Nanobody designs against regulatory protein Spx

The target was regulatory protein Spx from Bacillota.

Target sequence: MMNIQIYGSQKSFDTKKAERYFKERKIPYQYINIHEFGISKSVFEAAKRSIPLEDMIDRKVKAYQTLFMDYIDESKREGTLLENPVLFMTPIVRNGKDFTLGYCPDVWKEWS

Starting nanobody, numbered sequentially along its chain: DVQLVESGGGLVQPGGSLRLSCAASGFTSGIESLGWFRQAPGKEREFIGAIMVGSGSTYYAVSEKGRFTISRDNSKNTLYLQMNSLRPEDTAVYYCAAVVVIGYLGGRDILRVYWGQGTLVTVSS

Predicted structure:
Amino acid sequence: MMNIQIYGSQKSFDTKKAERYFKERKIPYQYINIHEFGISKSVFEAAKRSIPLEDMIDRKVKAYQTLFMDYIDESKREGTLLENPVLFMTPIVRNGKDFTLGYCPDVWKEWS
Amino acid sequence: DVQLVESGGGLVQPGGSLRLSCAASGFTSGIESLGWFRQAPGKEREFIGAIMVGSGSTYYAVSEKGRFTISRDNSKNTLYLQMNSLRPEDTAVYYCAAVVVIGYLGGRDILRVYWGQGTLVTVSS
């Protein structure tokens, strides 16, 4: 049984592709705009089990520079990400305990 | 010609207060954000907080919330750090930094960080 959440962004091409993937297969999902609403600490900790923290940080968004991300202490990077959700790479796709980052149809087809 | 100059450092007793200033000059492009950092002897540089120039929004390292306040005077192009309830552990050289748009390439802003030379704060009885 699938329980899909897509943590994404309206401007993310890969988020749109992920939504299309599940819609075309008639798999229900919940969309959460991660840049606007963030992600709960508990869901984030679960995602970290399979997605490294540094992979979840979007180094190309303007906020990465304006928030001084290259210059803050390494121990503060996680907290800064959580407080500034615009920094998240998108999409993070969840099925129960399983998480992916980006457009991952090969992984998603194995979910059942 | 681009310059950030900190001032207001000095010797202060524990429990005291101090206001640091950072004067920004020579920037032809807009400053996007301004921040404060510090470096204690033998330690790595530590982020204190920043202000976004357009919105005026501030954010702080979690450990510094409540004691330090960042503000800006648009008319003087000056960044401030108000430090209260100072402790010996706050002894450090304090630096300001600016994130500035310096160009545009490939559909994205090109940004650069400029640093001041620092002002020494000593908290000791």

All structures and effects on binding described here came from computational prediction, and none was measured in a laboratory.

1. Applied to the starting binder, L34F and Y59D were predicted to be highly detrimental to binding. In CDR1, L34 had only grazed target F68, while Y59 in CDR2 had packed against target L67. The mutant could not be placed on the target with confidence. Trading an aromatic ring for a short acid beside a leucine may have cost hydrophobic contact, but the two mutations were not separated.

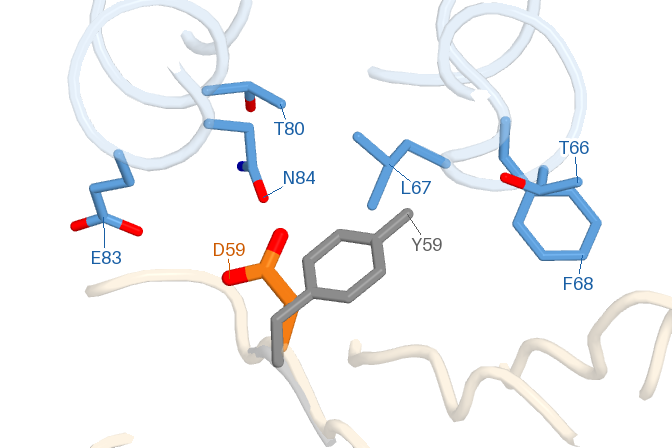
Y59D laid onto the earlier pose, with the old side chain in gray, the new one in orange and target T66, L67, F68, T80, E83 and N84 in blue. Each close-up shows one of several predicted models, with close polar atoms joined by dashes; only those that persist from model to model count as bonds in the text.

2. Here S57T and D109P lowered predicted binding relative to the starting design. Binder position 57, in CDR2, made no lasting contact as either serine or threonine. D109 in CDR3 had formed a salt bridge with target K62, and proline put no steady contact in its place. The lost charge or a stiffened loop could have been responsible, although S57T may have contributed.

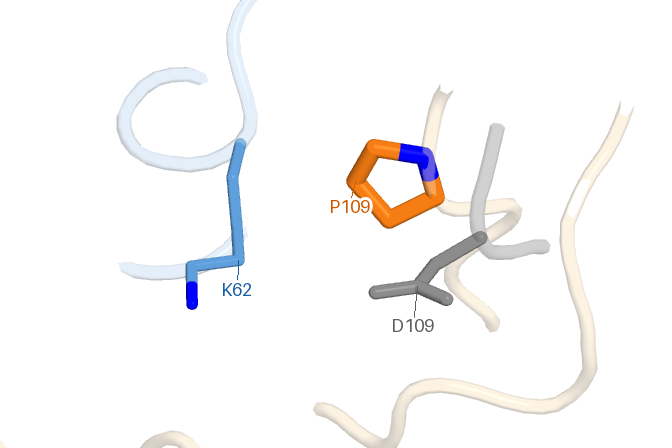
D109P shown with target K62.

3. With A97I applied, modelled binding was greatly reduced. A97, at the base of CDR3, had rested its methyl group against target F68, and with isoleucine no reliable complex emerged. The larger, branched side chain probably took up space that the target's ring needed.

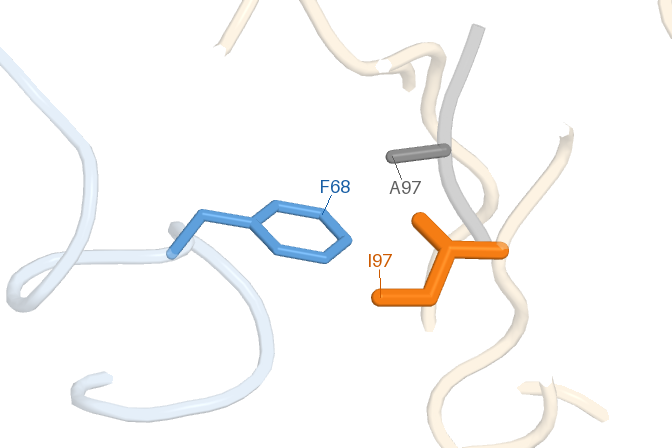
A97I shown with target F68.

4. Adding G35T to the binder was expected to make binding much weaker. G35 in CDR1 had been in marginal contact with target F68, and the threonine design had no dependable bound position. Glycine has no side chain, so its value here may have been the room it left for F68.

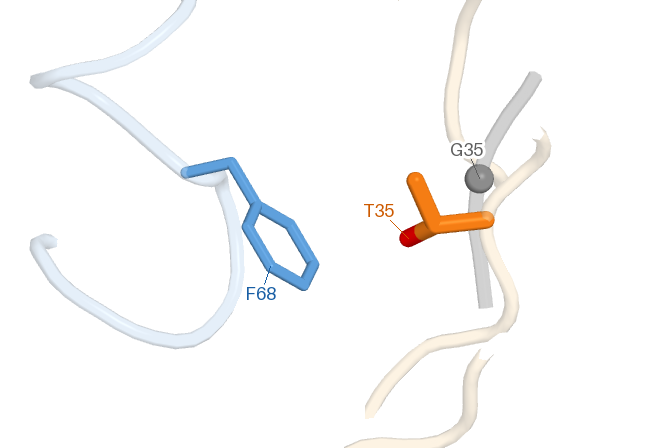
G35T shown with target F68.

5. R108L and D109P together were predicted to be very harmful to binding. In CDR3, R108 had just brushed target K60, and D109 had paired with target K62. Removing a positive charge near a lysine might have eased repulsion, yet the binder no longer docked convincingly. The drop was larger than in design 2, which shared D109P, but neither design tested the proline alone.

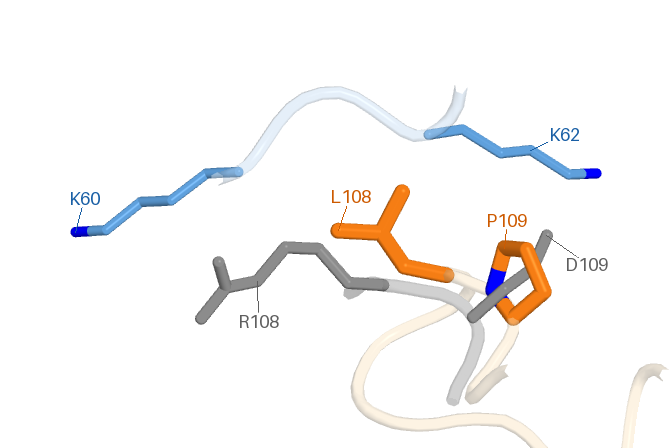
R108L and D109P laid onto the earlier pose, with target K60 and K62.

6. Here S33I sharply lowered computed binding. S33 in CDR1 had sat against target T66 and hydrogen-bonded to its backbone, whereas the mutant gave no trustworthy complex. Isoleucine has no hydroxyl and needs more room, so it probably suited this close polar contact poorly.

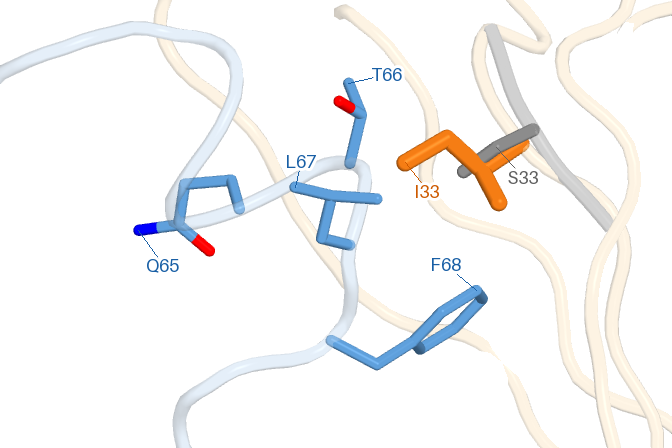
S33I laid onto the earlier pose, with target Q65, T66, L67 and F68.

7. With V113I applied, predicted binding was strongly reduced. V113 in CDR3 had packed against target F68 and Y71, and the isoleucine design could not be positioned reliably. The mutation added just one methylene group and kept the hydrophobic character, which suggested a close fit against these rings with little space to spare.

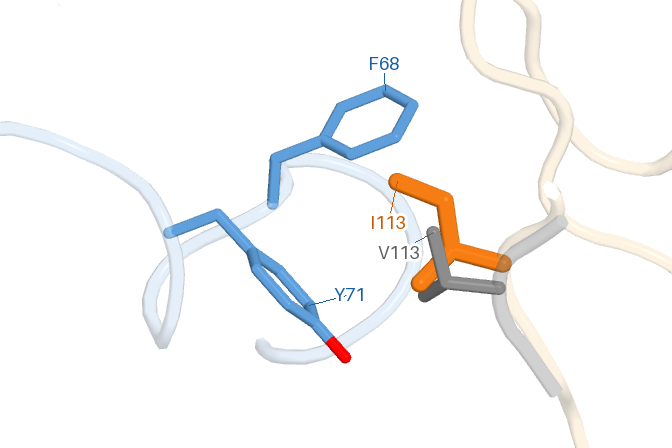
V113I laid onto the earlier pose, with target F68 and Y71.

8. Adding S33N and V99Q was expected to make binding far weaker. Binder S33 had bonded to the backbone of target T66, and V99 in CDR3 had lain against target Q65, T66 and F68. No clear binding mode remained. Asparagine may have missed the serine's bonding geometry, or glutamine may have been too long and polar beside F68.

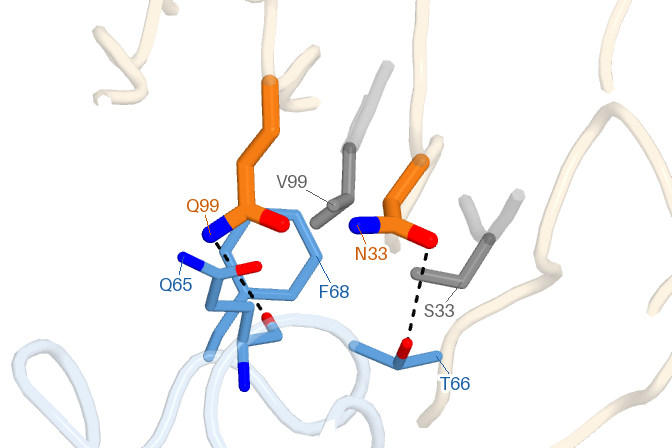
V99Q and S33N shown with target Q65, T66 and F68.

9. Applied to this binder, G35K and Y59E were predicted to be severely detrimental. Both put charges near hydrophobic target residues, since G35 had bordered target F68 and Y59 had leaned on target L67. The binder's placement became uncertain. The lysine alone might have sufficed, given the result with G35T, but its share could not be established.

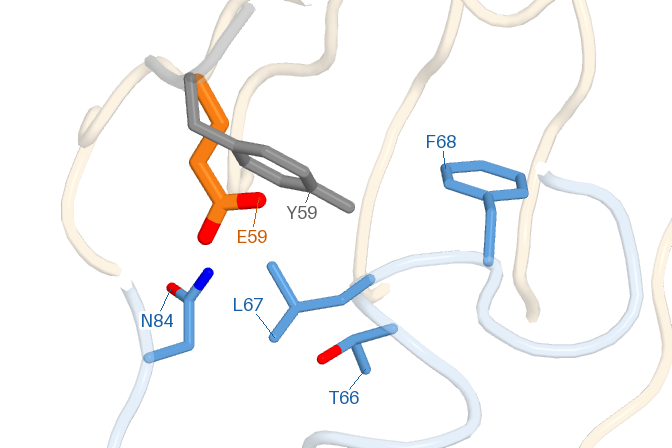
Y59E laid onto the earlier pose, with target T66, L67, F68 and N84.

10. Here S55T raised predicted binding and was carried forward in the best design so far. Neither serine nor threonine at this CDR2 position touched the target consistently, so direct contacts did not explain the gain. Elsewhere in this design's model, binder Y59 reached target T80 and E83, binder E46 and A61 met target K76, and the backbone of binder F47 hydrogen-bonded to target D73.

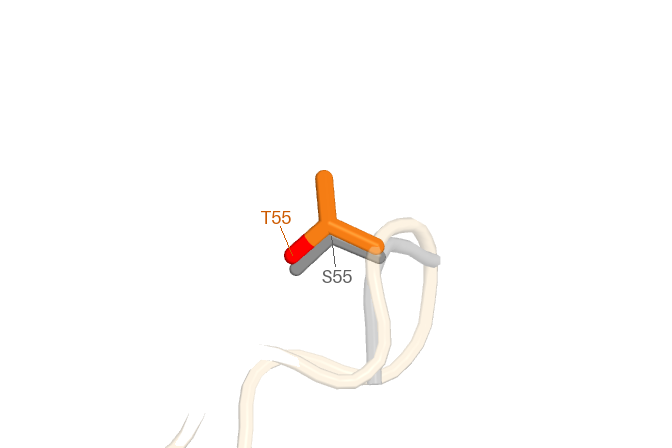
S55T, with no target residue close enough to be drawn.

11. With G35W applied to the S55T design, modelled binding was greatly reduced. The glycine's faint contact with target F68 gave way to a complex too uncertain to interpret. Although tryptophan can pack well against phenylalanine, here its bulk probably blocked the space that F68 occupied.

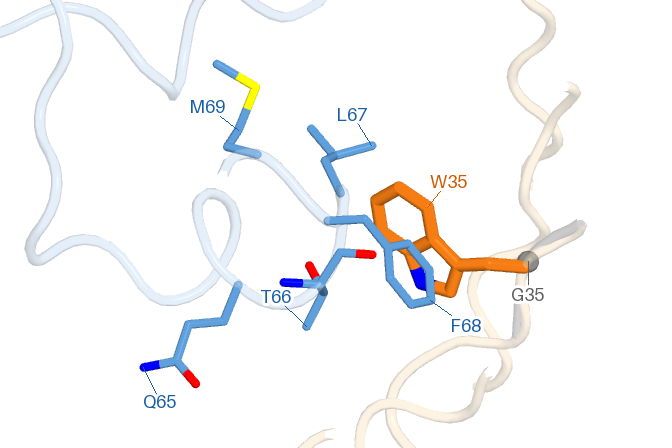
G35W laid onto the earlier pose, with target Q65, T66, L67, F68 and M69.

12. Adding G35L was expected to make binding much weaker. Where glycine had lightly touched target F68, leucine left no credible bound arrangement. Threonine, tryptophan and leucine had each fared badly as single mutations at binder position 35, which pointed to size as the likely problem, whatever the polarity.

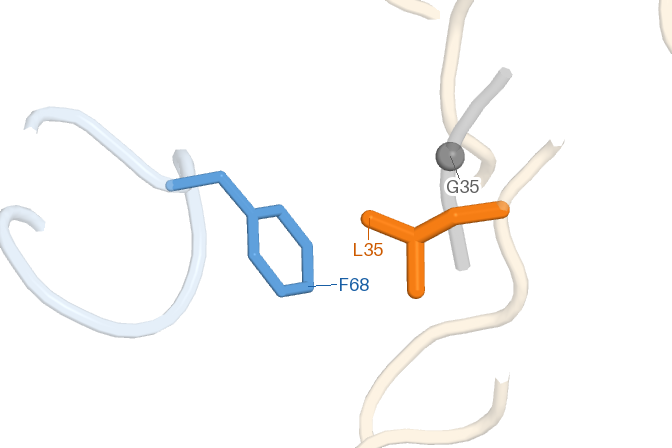
G35L shown with target F68.

13. L111T was predicted to be highly detrimental to binding. L111 in CDR3 had spanned target K62 and Q65, but threonine reached only Q65. Binder Y59 also lost its packing and hydrogen bond with target T80, and the binder's F47 backbone lost its bond to target D73, while binder V62 gained contact with target E83. A short polar residue probably offered too little surface to cover the aliphatic part of the target lysine.

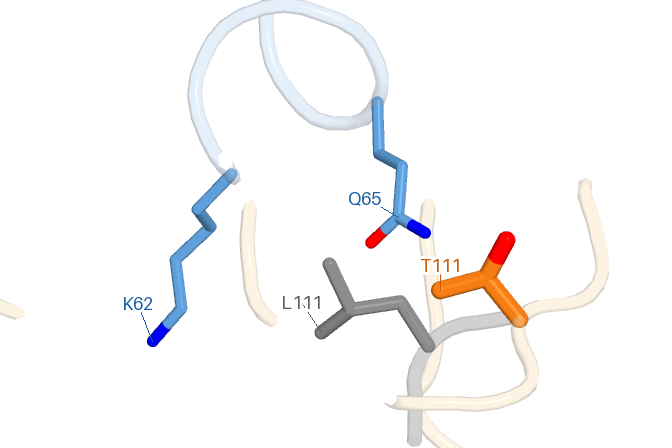
L111T shown with target K62 and Q65.

14. Here Y59R and L111I steeply lowered computed binding. Binder Y59 had packed against target L67, T80 and E83, and arginine kept only the hydrogen bond to T80. Binder I111 still met target K62 and Q65. Elsewhere, binder E32 stopped packing against target K62, and the binder lost its E46 salt bridge to target K76 and its F47 backbone bond to target D73. The missing aromatic ring was a plausible cause, though neither mutation was tested alone.

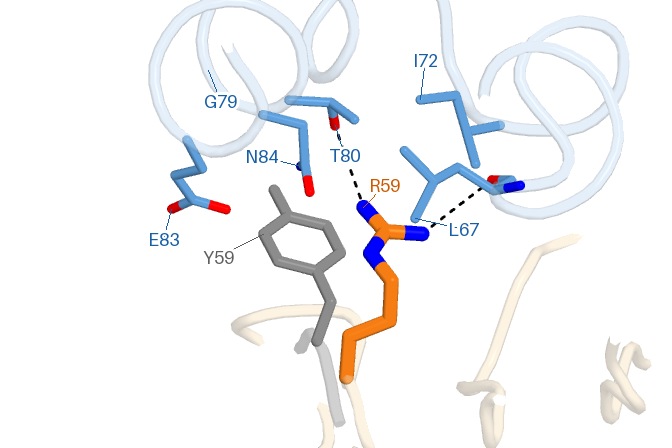
Y59R shown with target L67, I72, G79, T80, E83 and N84.

15. With V99A and L111S applied, predicted binding was much reduced. Between them, binder V99 and L111 had covered target K62, Q65, T66 and F68, and the double mutant had no well-defined place on the target. Shrinking both side chains probably stripped too much nonpolar surface from CDR3.

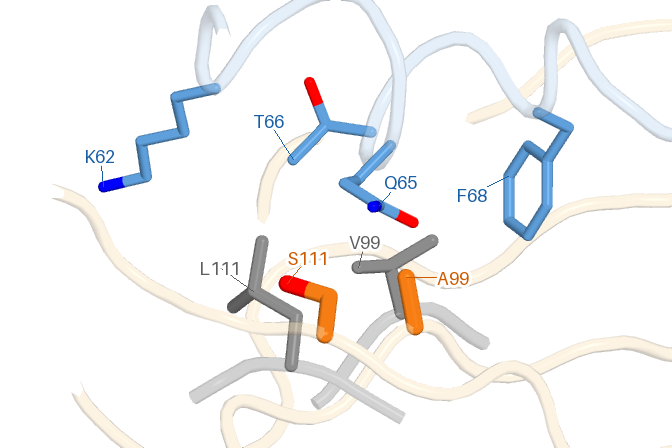
V99A and L111S shown with target K62, Q65, T66 and F68.

16. Adding D109P and V113E was expected to make binding far weaker. Binder P109 touched target K62 without the former salt bridge, and E113 gave up valine's contacts with target F68 and Y71 to pack against and hydrogen-bond to target Q65. Binder E32 shifted its packing from target K62 to T66, and binder F47 and M52 picked up target Y71 and L67, respectively. The salt bridge to target K76 and the hydrogen bond to target D73 disappeared. A charge beside the aromatic rings may have driven this rearrangement, with the proline's part unresolved.

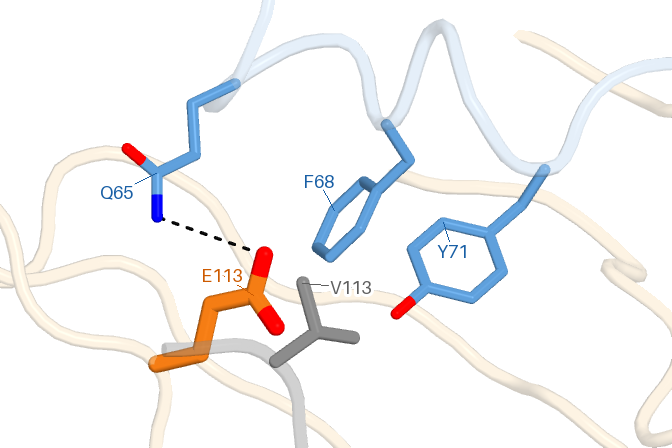
V113E shown with target Q65, F68 and Y71.

17. Applied to the best design so far, L34F and Y59N were predicted to be detrimental. Binder F34 only grazed target F68, as leucine had. N59 merely skimmed target L67, T80, E83 and N84, without the tyrosine's packing or its hydrogen bond to T80. Binder E46 and A61 lost target K76, and binder F47 lost its bond to target D73. The penalty was milder than in design 1, perhaps because a neutral amide was better tolerated than an acid, although S55T was now present too.

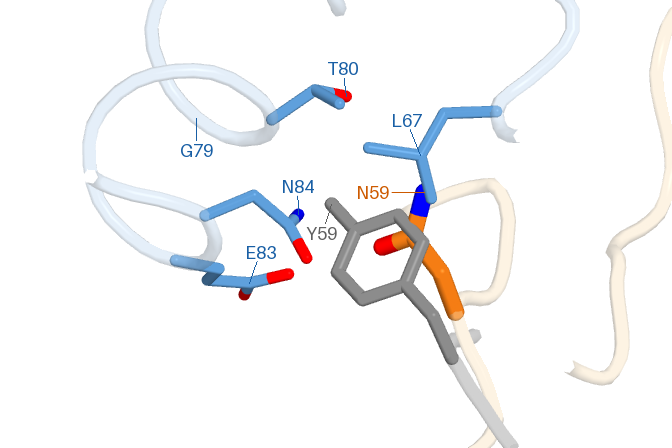
Y59N shown with target L67, G79, T80, E83 and N84.

18. Here V99A and L111W raised predicted binding, and both joined S55T in the best design so far. Binder A99 kept contact with target F68 but gave up Q65 and T66, while W111 covered target K62, Q65 and now T66. Binder Y59 gained target N84, whereas binder F47 lost target F68 and binder D109 lost its salt bridge to target K62. Design 15 differed only in having serine at 111, so tryptophan was decisive in that comparison. Alanine may have made room for the broad indole ring, but whether it was needed remained untested.

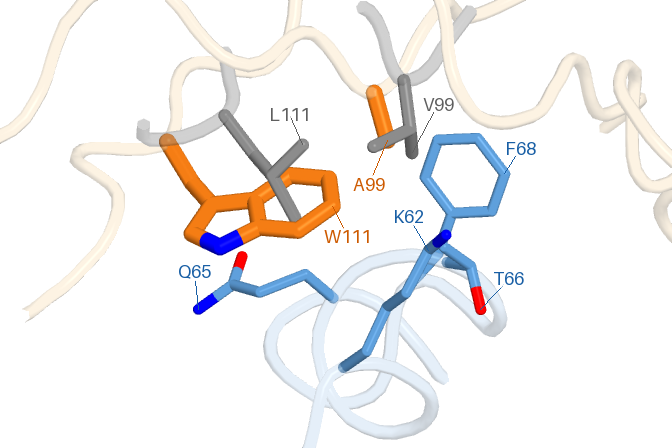
L111W and V99A shown with target K62, Q65, T66 and F68.

19. With V113E applied to design 18, modelled binding was reduced. Binder V113 had touched both target F68 and Y71, and glutamate retained only Y71. The contacts of binder E46 and A61 with target K76 also went, as did the bond from the binder's F47 backbone to target D73. Tested alone this time, the mutation supported the inference that a carboxylate suited the aromatic patch less well than a compact hydrophobic group.

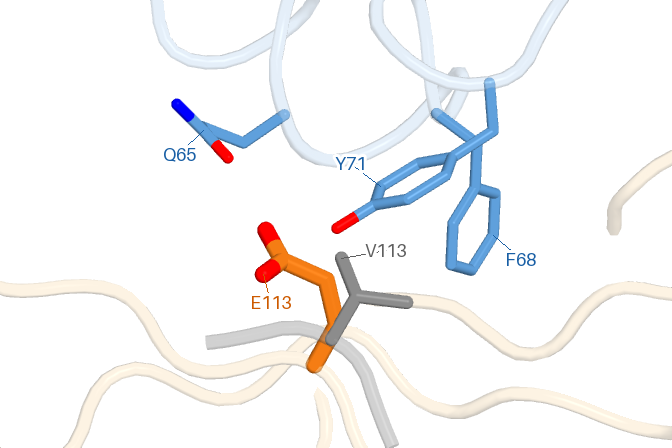
V113E shown with target Q65, F68 and Y71.

The best design overall was design 18, carrying S55T, V99A and L111W. It was predicted to bind far better than the starting nanobody, with moderate confidence in the modelled interface.

Final sequence: DVQLVESGGGLVQPGGSLRLSCAASGFTSGIESLGWFRQAPGKEREFIGAIMVGTGSTYYAVSEKGRFTISRDNSKNTLYLQMNSLRPEDTAVYYCAAAVVIGYLGGRDIWRVYWGQGTLVTVSS

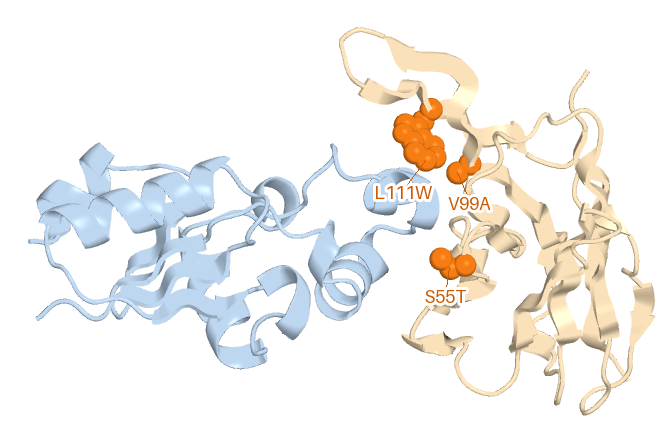
The whole final complex, with the target in pale blue, the binder in pale orange and the side chains changed by S55T, V99A and L111W as orange spheres.

The predictions favored a binder that gave target F68 and Y71 a close-fitting hydrophobic cradle, formed by binder F37, A50, A97, A99, V113 and W115. They favored keeping glycine at binder position 35, alanine at 97 and valine at 113. Extra bulk at any of these, or an acid at 113, was best avoided.

Along target K62, Q65 and T66, the preferred arrangement was a large aromatic residue at binder position 111, paired with alanine at 99. Short polar residues at 111 did poorly. Serine at binder position 33 supplied a hydrogen bond to the target's T66 backbone, and binder E32 paired with target K62. The salt bridge from binder D109 appeared dispensable, although every design with proline there, always alongside another mutation, fared worse.

At binder position 59, the predictions favored tyrosine, which in the final model lay across target L67, T80, E83 and N84 and hydrogen-bonded to E83. Charged or smaller replacements, tested only in pairs of mutations, all came with weaker predicted binding. The framework contacts from binder E46, F47 and A61 to target D73 and K76 seemed worth preserving, since several poorer designs lost some or all of them. Threonine was favored at binder position 55, even without a steady target contact.